User: An arginine projects from a helix of my target and pairs with a glutamate on a nanobody. The target is small ribosomal subunit protein bS20 from Fibrobacterota, possibly just one domain of it.

Target: MPSHKSCRKRIATSKKQNVRNRTAKSRMNTAIKRVLSAKDSTSAQTELKNAYSVIDKTAQAGIIHRNMAANRKASLAKAVRKIGA

Starting nanobody: QVQLQESGGGLVQAGDSLRLSCAASGRTDSLETMGWFRQAPGKEREFVAGIYWNVDLTHYADFVKGRFTISRDNVKNTVYLQMNSLKPEDTAVYYCAASRGLVTVGNRDDYDYWGQGTQVTVSS

Structure prediction before any mutation:
């Protein structure tokens, strides 16, 4: 039977991880919104670079799978290419 | 695969309100973008409203401004189009569309899945 101290540490660590995960996902969603809300190609390209960084950092932290990160980056790049067209 | 079914169309008078529904079934967990398009007789299918499913961002065609609202219910996998202050020129078949990607909501060619459409007729 694990000690009470070990159980309390795991509970506190899990709560901290859940807060970090929600914050990282919110930052990622905000970055995506900025790309998709851009009015011209220049601002869209600037926001895309930031979104790439935030998406990659979210995946590196293990919060989203790398396949999801790759799919979202590809989708955003395609959307940005169409803004000036 | 994803199936889309529109409902809620009908015949109404100018000034009336109508709410369209688009129920999505199948592998809906991967959908990122959904939109409403309309096609009047003799015209090309045109964008009405769109929503980015997971980031809760909406866009509207200029002619809609202030009259229509797109929304979603993730529990029911349903997207709605609330249409207020309807005009005879809103008469069209309304189509629901969906994509697995974060596409430009106004580009009809970027949508992977389409419903059969629901008729909205607005009389004077």

How do they meet?

Advisor: All structures and binding effects here are predicted by a model, not measured in a laboratory. Numbering is sequential along each chain, without an antibody scheme.

Your arginine is target R72, which forms a salt bridge with E32 in the nanobody's CDR1. In CDR2, Y52 rests on target L36, V55 on N29 and I32, and L57 on K33 and L36. In CDR3, L102 meets target L36, S75 and L76, while D110 pairs with K82. All mutations are in the nanobody.

User: What does L57I do, where the leucine lies against target K33 and L36?

Advisor: It is predicted to diminish binding, so the starting design stays. The variant has no reliable placement on the target. Isoleucine branches closer to the backbone than leucine, so shape may matter here as well as hydrophobicity.

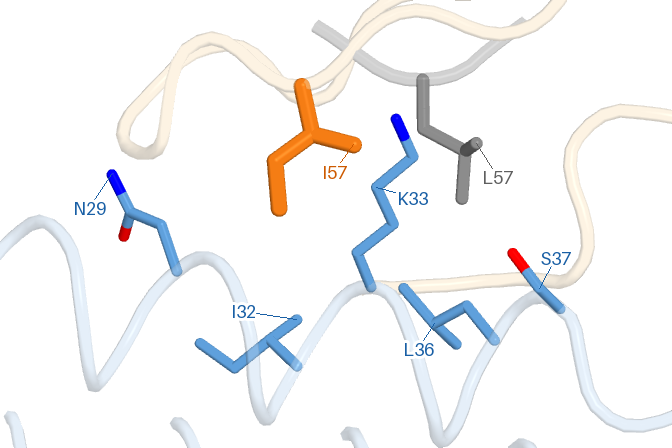
L57I beside target N29, I32, K33, L36 and S37, with the old side chain gray, the new one orange and target residues blue. In every panel, a dashed line is a polar contact in that particular model; only those that persist from model to model count as bonds in the text.

User: And E32R, replacing the partner of target R72?

Advisor: That is predicted to be severely damaging and is dropped. No dependable bound arrangement emerges, plausibly because an attraction becomes a repulsion between two arginines.

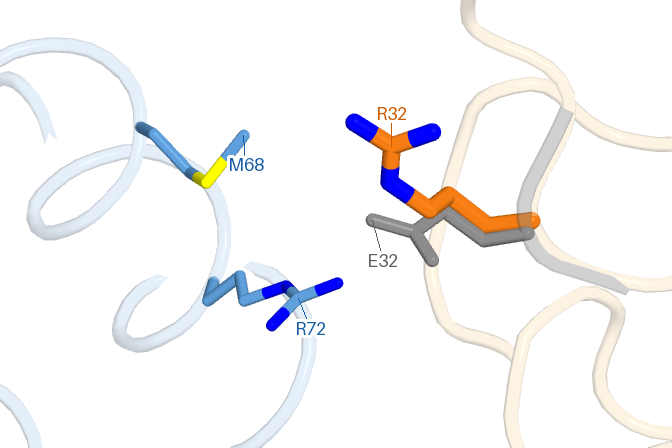
E32R overlaid on the earlier design's pose, near target M68 and R72.

User: The next step combines E32G, G101Y and N107L. E32 pairs with target R72, while in CDR3, G101 grazes S75 and N107 grazes K82.

Advisor: The combination is inferior by the score and is set aside. Its placement is uncertain. Glycine cannot make the salt bridge, and tyrosine may crowd the helix, but this step cannot separate the three effects.

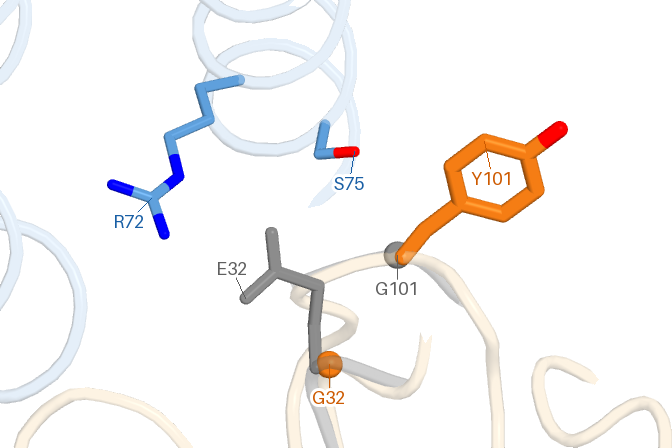
G101Y and E32G overlaid on the earlier design's pose, with target R72 and S75.

User: What about E32L, L102I and D110N? These replace the partners of target R72 and K82, and the leucine on L36, S75 and L76.

Advisor: This is expected to be a much weaker binder, so the starting design stands. There are no trustworthy contacts to read. Removing both salt bridges is a likely cost, though the reshaped side chain at 102 could contribute.

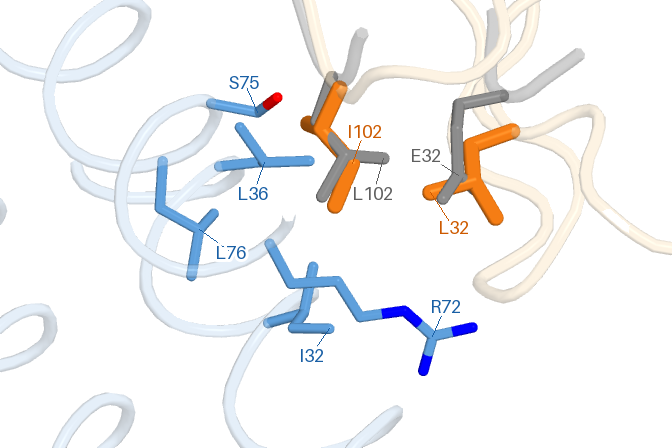
L102I and E32L with target I32, L36, R72, S75 and L76.

User: T104 in CDR3 only brushes target A79 and K82. How does T104V fare?

Advisor: It is predicted to boost binding and gives the best design so far. V104 settles against target A79, and nanobody L102 gains contact with R72. Replacing threonine's hydroxyl with a methyl keeps the shape while probably suiting the nonpolar alanine better.

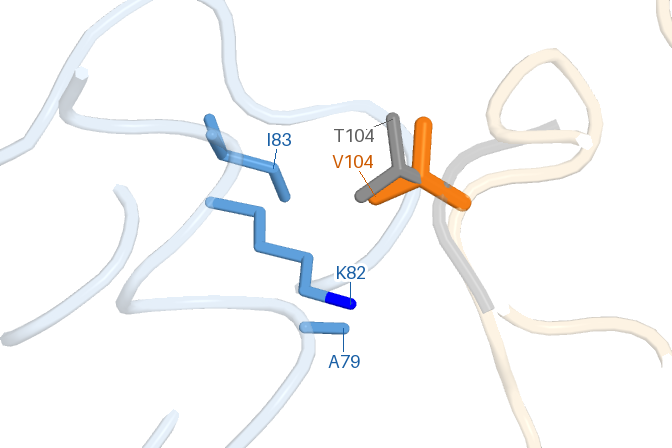
T104V with target A79, K82 and I83.

User: On that background, what about D29F, at a CDR1 position with no lasting target contact?

Advisor: It is predicted to be tolerated, with essentially no change, and is not adopted at this step. The phenylalanine finds no steady partner either, which may be why such different chemistry matters so little.

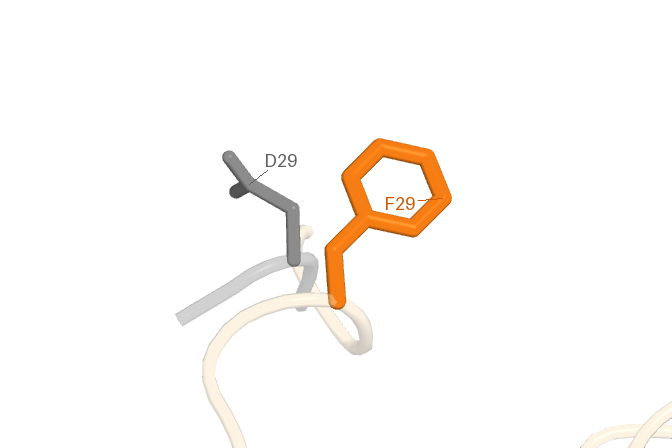
D29F, with no target residue near enough to draw.

User: And D56G, where the CDR2 aspartate lightly touches target K33?

Advisor: It is predicted to impair binding, so D56 stays. Glycine makes no stable contact, and neighboring L57 loses its hold on target L36. Added flexibility may unsettle the loop.

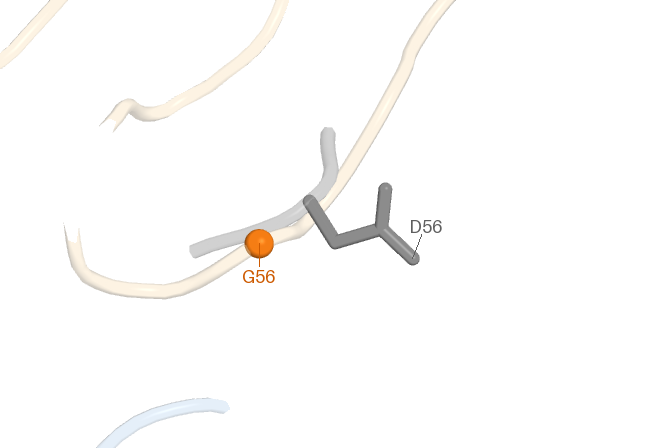
D56G, with no target residue within drawing distance.

User: Next come D29F, R100D and L102F together. D29 has no steady contact, and R100 in CDR3 has a backbone hydrogen bond with target N71. L102 now touches I32, L36, R72 and L76, with a backbone hydrogen bond to S75.

Advisor: The trio is predicted to improve binding, and all three join T104V in the best design so far. F102 keeps the leucine's contacts and also presses on target S75, while F29 and D100 have no consistent partners. The ring may fill the space between the helices more fully. However, R100D could help by reducing positive charge near a basic target, so no single mutation earns the credit.

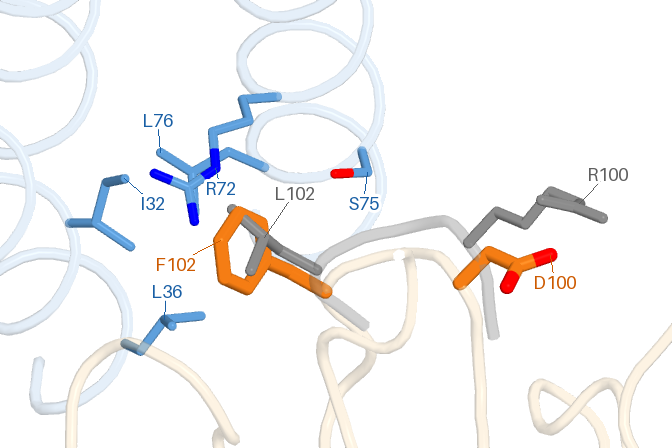
L102F and R100D with target I32, L36, R72, S75 and L76.

User: What happens with L57P, F102K and D110L? L57 lies on target K33, L36 and S37, F102 occupies the patch you just described, and D110 pairs with K82.

Advisor: They are predicted to diminish binding sharply, and none is kept. The variant cannot be placed with confidence. Proline may distort CDR2, lysine brings charge into a largely nonpolar patch beside target R72, and leucine cannot form a salt bridge. Any of these could contribute.

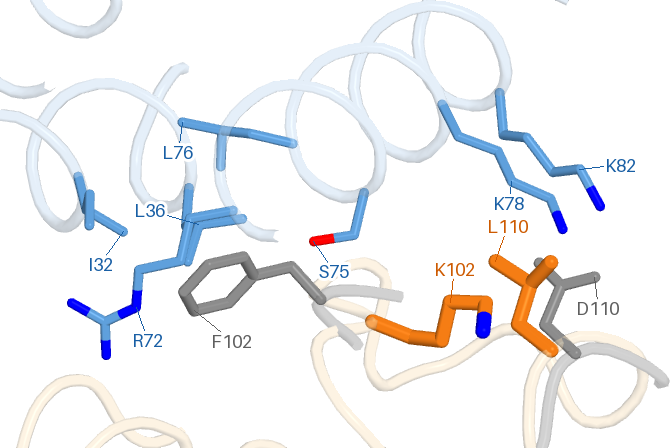
F102K and D110L overlaid on the earlier design's pose, with target I32, L36, R72, S75, L76, K78 and K82.

User: How about E32G alone, at the salt bridge to target R72?

Advisor: It is inferior by the score, so E32 remains. Glycine has no persistent contact, and nanobody F102 also loses touch with R72. The glutamate may both attract the arginine and hold it against the ring.

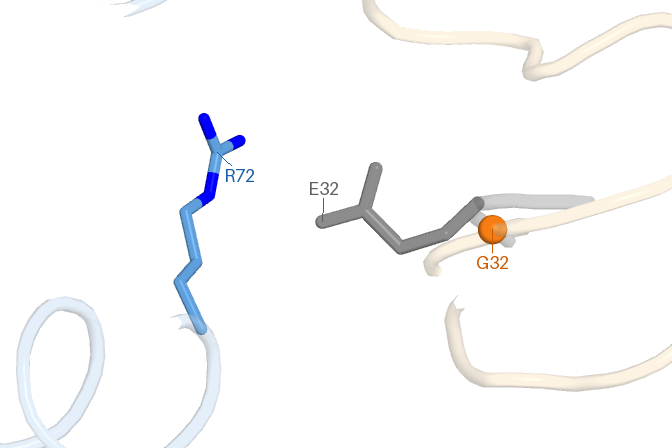
E32G with target R72.

User: And N107L alone, where the asparagine skims target K82?

Advisor: This is expected to be a stronger binder and becomes the best design so far. L107 lies against K82, probably using the hydrocarbon stretch of the lysine while nanobody D110 pairs with its charged tip. The same mutation appears in the unfavorable trio with E32G and G101Y, so a combination can conceal a useful change.

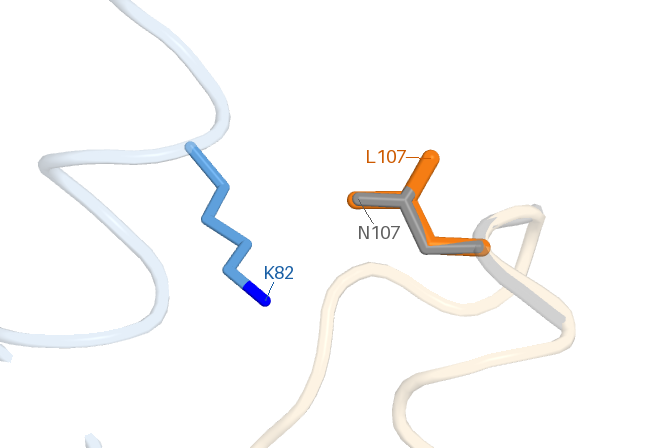
N107L with target K82.

User: What does L57P do by itself? The leucine currently contacts target K33 and L36.

Advisor: It is predicted to impair binding greatly and is discarded. Proline reaches K33 but not L36, and nanobody V55 loses its backbone hydrogen bond with K33. Proline's short reach and constrained backbone probably spoil the loop's fit along the helix.

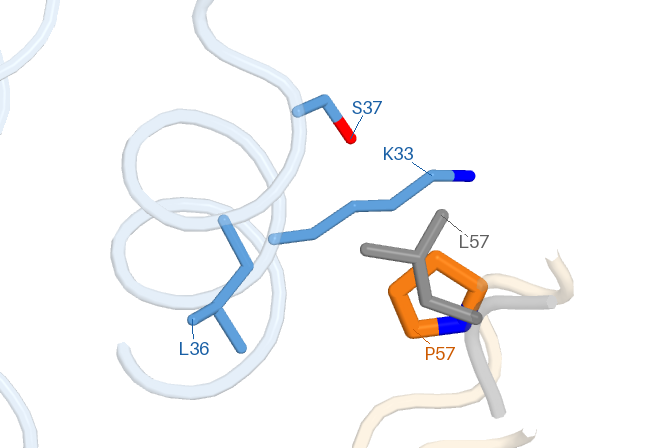
L57P with target K33, L36 and S37.

User: V55 makes that hydrogen bond and nestles against target N29, I32 and K33. What about V55Y?

Advisor: It is far inferior by the score, so valine stays. Tyrosine preserves those contacts and even adds a hydrogen bond to target R72, but nanobody V104 comes away from A79. The bulkier residue may disturb how the nanobody sits, although the contacts do not fully explain so large a drop.

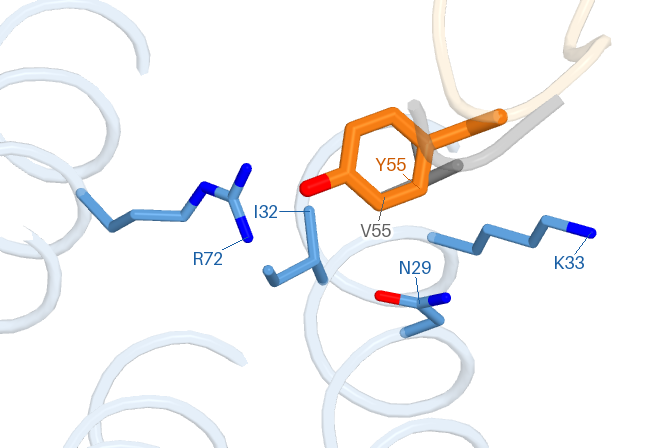
V55Y with target N29, I32, K33 and R72.

User: Next door in CDR2, N54 has only glancing contact with target N29 and R72. How does N54L do?

Advisor: It is predicted to be damaging and is not carried forward. Leucine touches the same residues just as lightly, but the salt bridge from nanobody E32 to R72 disappears. A small polar neighbor may suit that charged pair better.

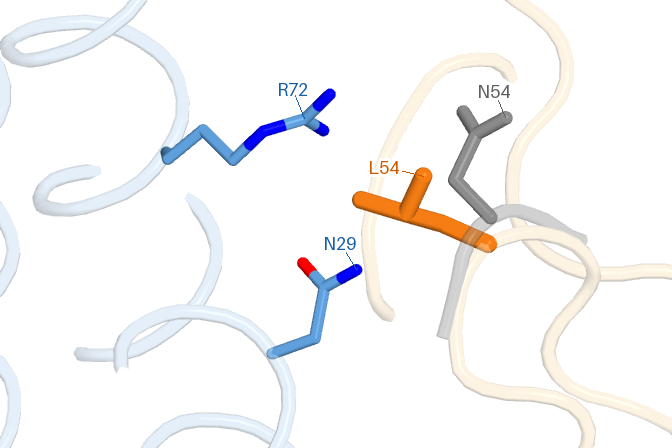
N54L with target N29 and R72.

User: Consider V55L, V103T and D110Q. V55 sits on target N29, I32 and K33, V103 in CDR3 just reaches A79, and D110 pairs with K82.

Advisor: This is expected to be a weaker binder, leaving the best design so far unchanged. The nanobody shifts position. L55 touches target N29 and I32, with its backbone hydrogen bond now to N29, and T103 grazes L36. Q110 still rests on K82 and hydrogen bonds to the backbone of A79, but has no salt bridge.

Elsewhere, nanobody H59 gains packing against target K33, and V104 against L36 and I83. Meanwhile E32 loses its bridge to R72, L57 leaves L36, and L107 leaves K82. The new contacts apparently fail to repay the losses, and no one mutation can be blamed.

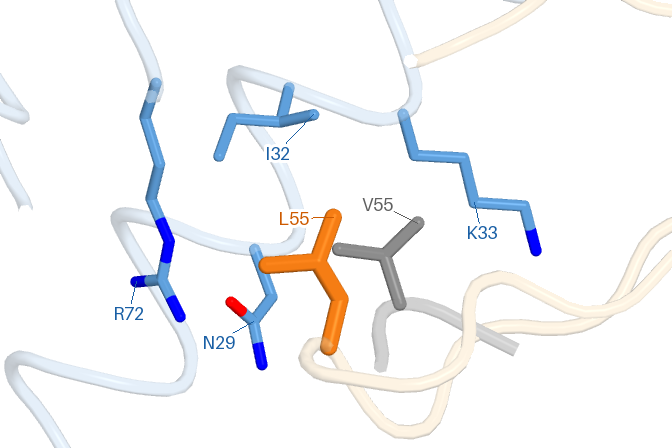
V55L with target N29, I32, K33 and R72.

User: What of N54Y, F102M and L107W? N54 brushes target N29 and R72, F102 covers I32, L36, R72, S75 and L76, and L107 leans on K82.

Advisor: Together they are predicted to be highly damaging, and none is retained. Y54 remains peripheral, and M102 no longer packs against target L36 or S75, though the backbone hydrogen bond survives. W107 contacts K82, but nanobody D110 stops packing there. Poorer filling at 102 and crowding around the lysine are both possible causes.

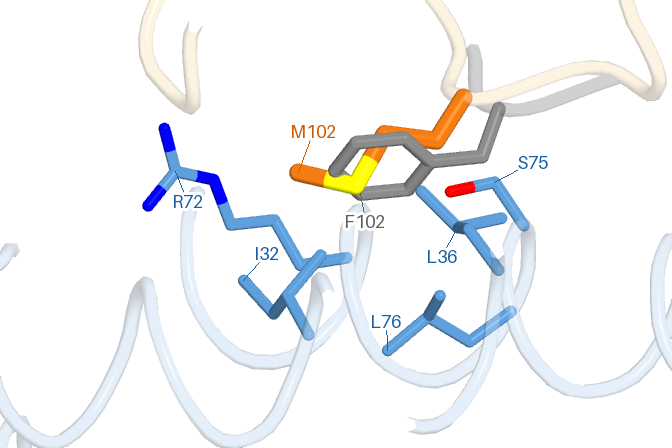
F102M, from the triple mutant, with target I32, L36, R72, S75 and L76.

User: And F102M alone, starting from those same phenylalanine contacts?

Advisor: It is predicted to diminish binding steeply, so F102 stays. Methionine keeps target R72, S75 and L76 but loses I32, L36 and the backbone hydrogen bond. Both methionine variants lose L36, which leucine and phenylalanine reach, suggesting that a slim, flexible side chain spans the helices poorly.

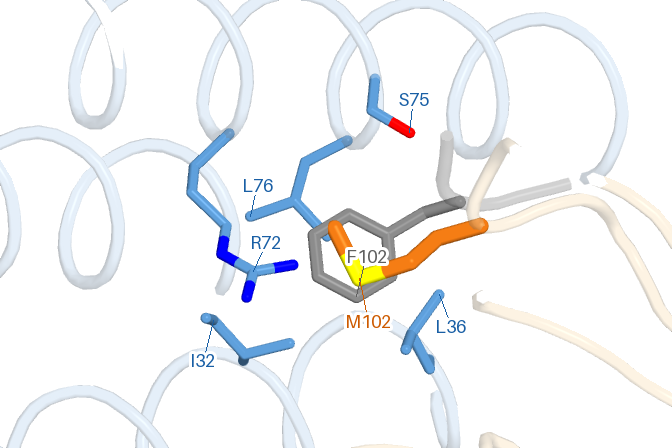
F102M with target I32, L36, R72, S75 and L76.

User: Which design is best overall?

Advisor: The one carrying D29F, R100D, L102F, T104V and N107L. It is far superior to the start by the score, and its interface is predicted with moderate confidence.

Its sequence: QVQLQESGGGLVQAGDSLRLSCAASGRTFSLETMGWFRQAPGKEREFVAGIYWNVDLTHYADFVKGRFTISRDNVKNTVYLQMNSLKPEDTAVYYCAASDGFVVVGLRDDYDYWGQGTQVTVSS

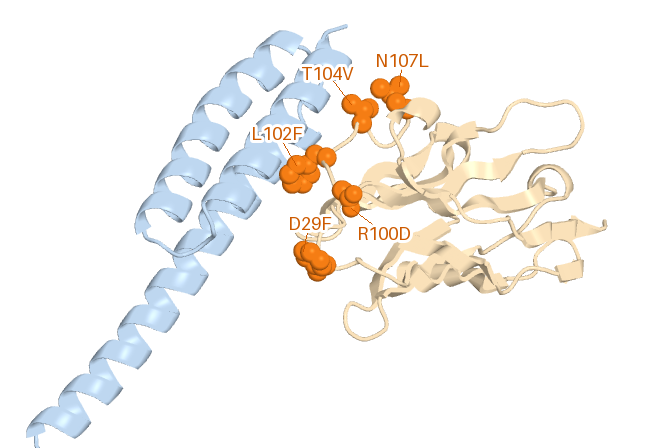
The whole final complex, with the target pale blue, the nanobody pale orange and side chains that differ from the start as orange spheres.

User: So what does this target want from a binder?

Advisor: The predictions favor a hydrophobic center flanked by two salt bridges. At the center, nanobody position 102 suits a bulky nonpolar side chain reaching from target I32 and L36 across to R72, S75 and L76. The best design uses phenylalanine. On the flanks, acidic E32 meets target R72 and D110 meets K82, although D110 is only ever changed alongside other residues.

Nonpolar V104 and L107 are favored over their polar predecessors against target A79 and K82. In CDR2, compact V55 and L57 fit the helix from target N29 to L36, while nanobody Y52 rests on L36 and H59 hydrogen bonds to its backbone.

The predictions argue against removing or reversing the charge at binder position 32, and against methionine at 102, tyrosine at 55, and proline or isoleucine at 57. They also favor keeping N54 and D56, which hardly touch the target but appear to support residues that do.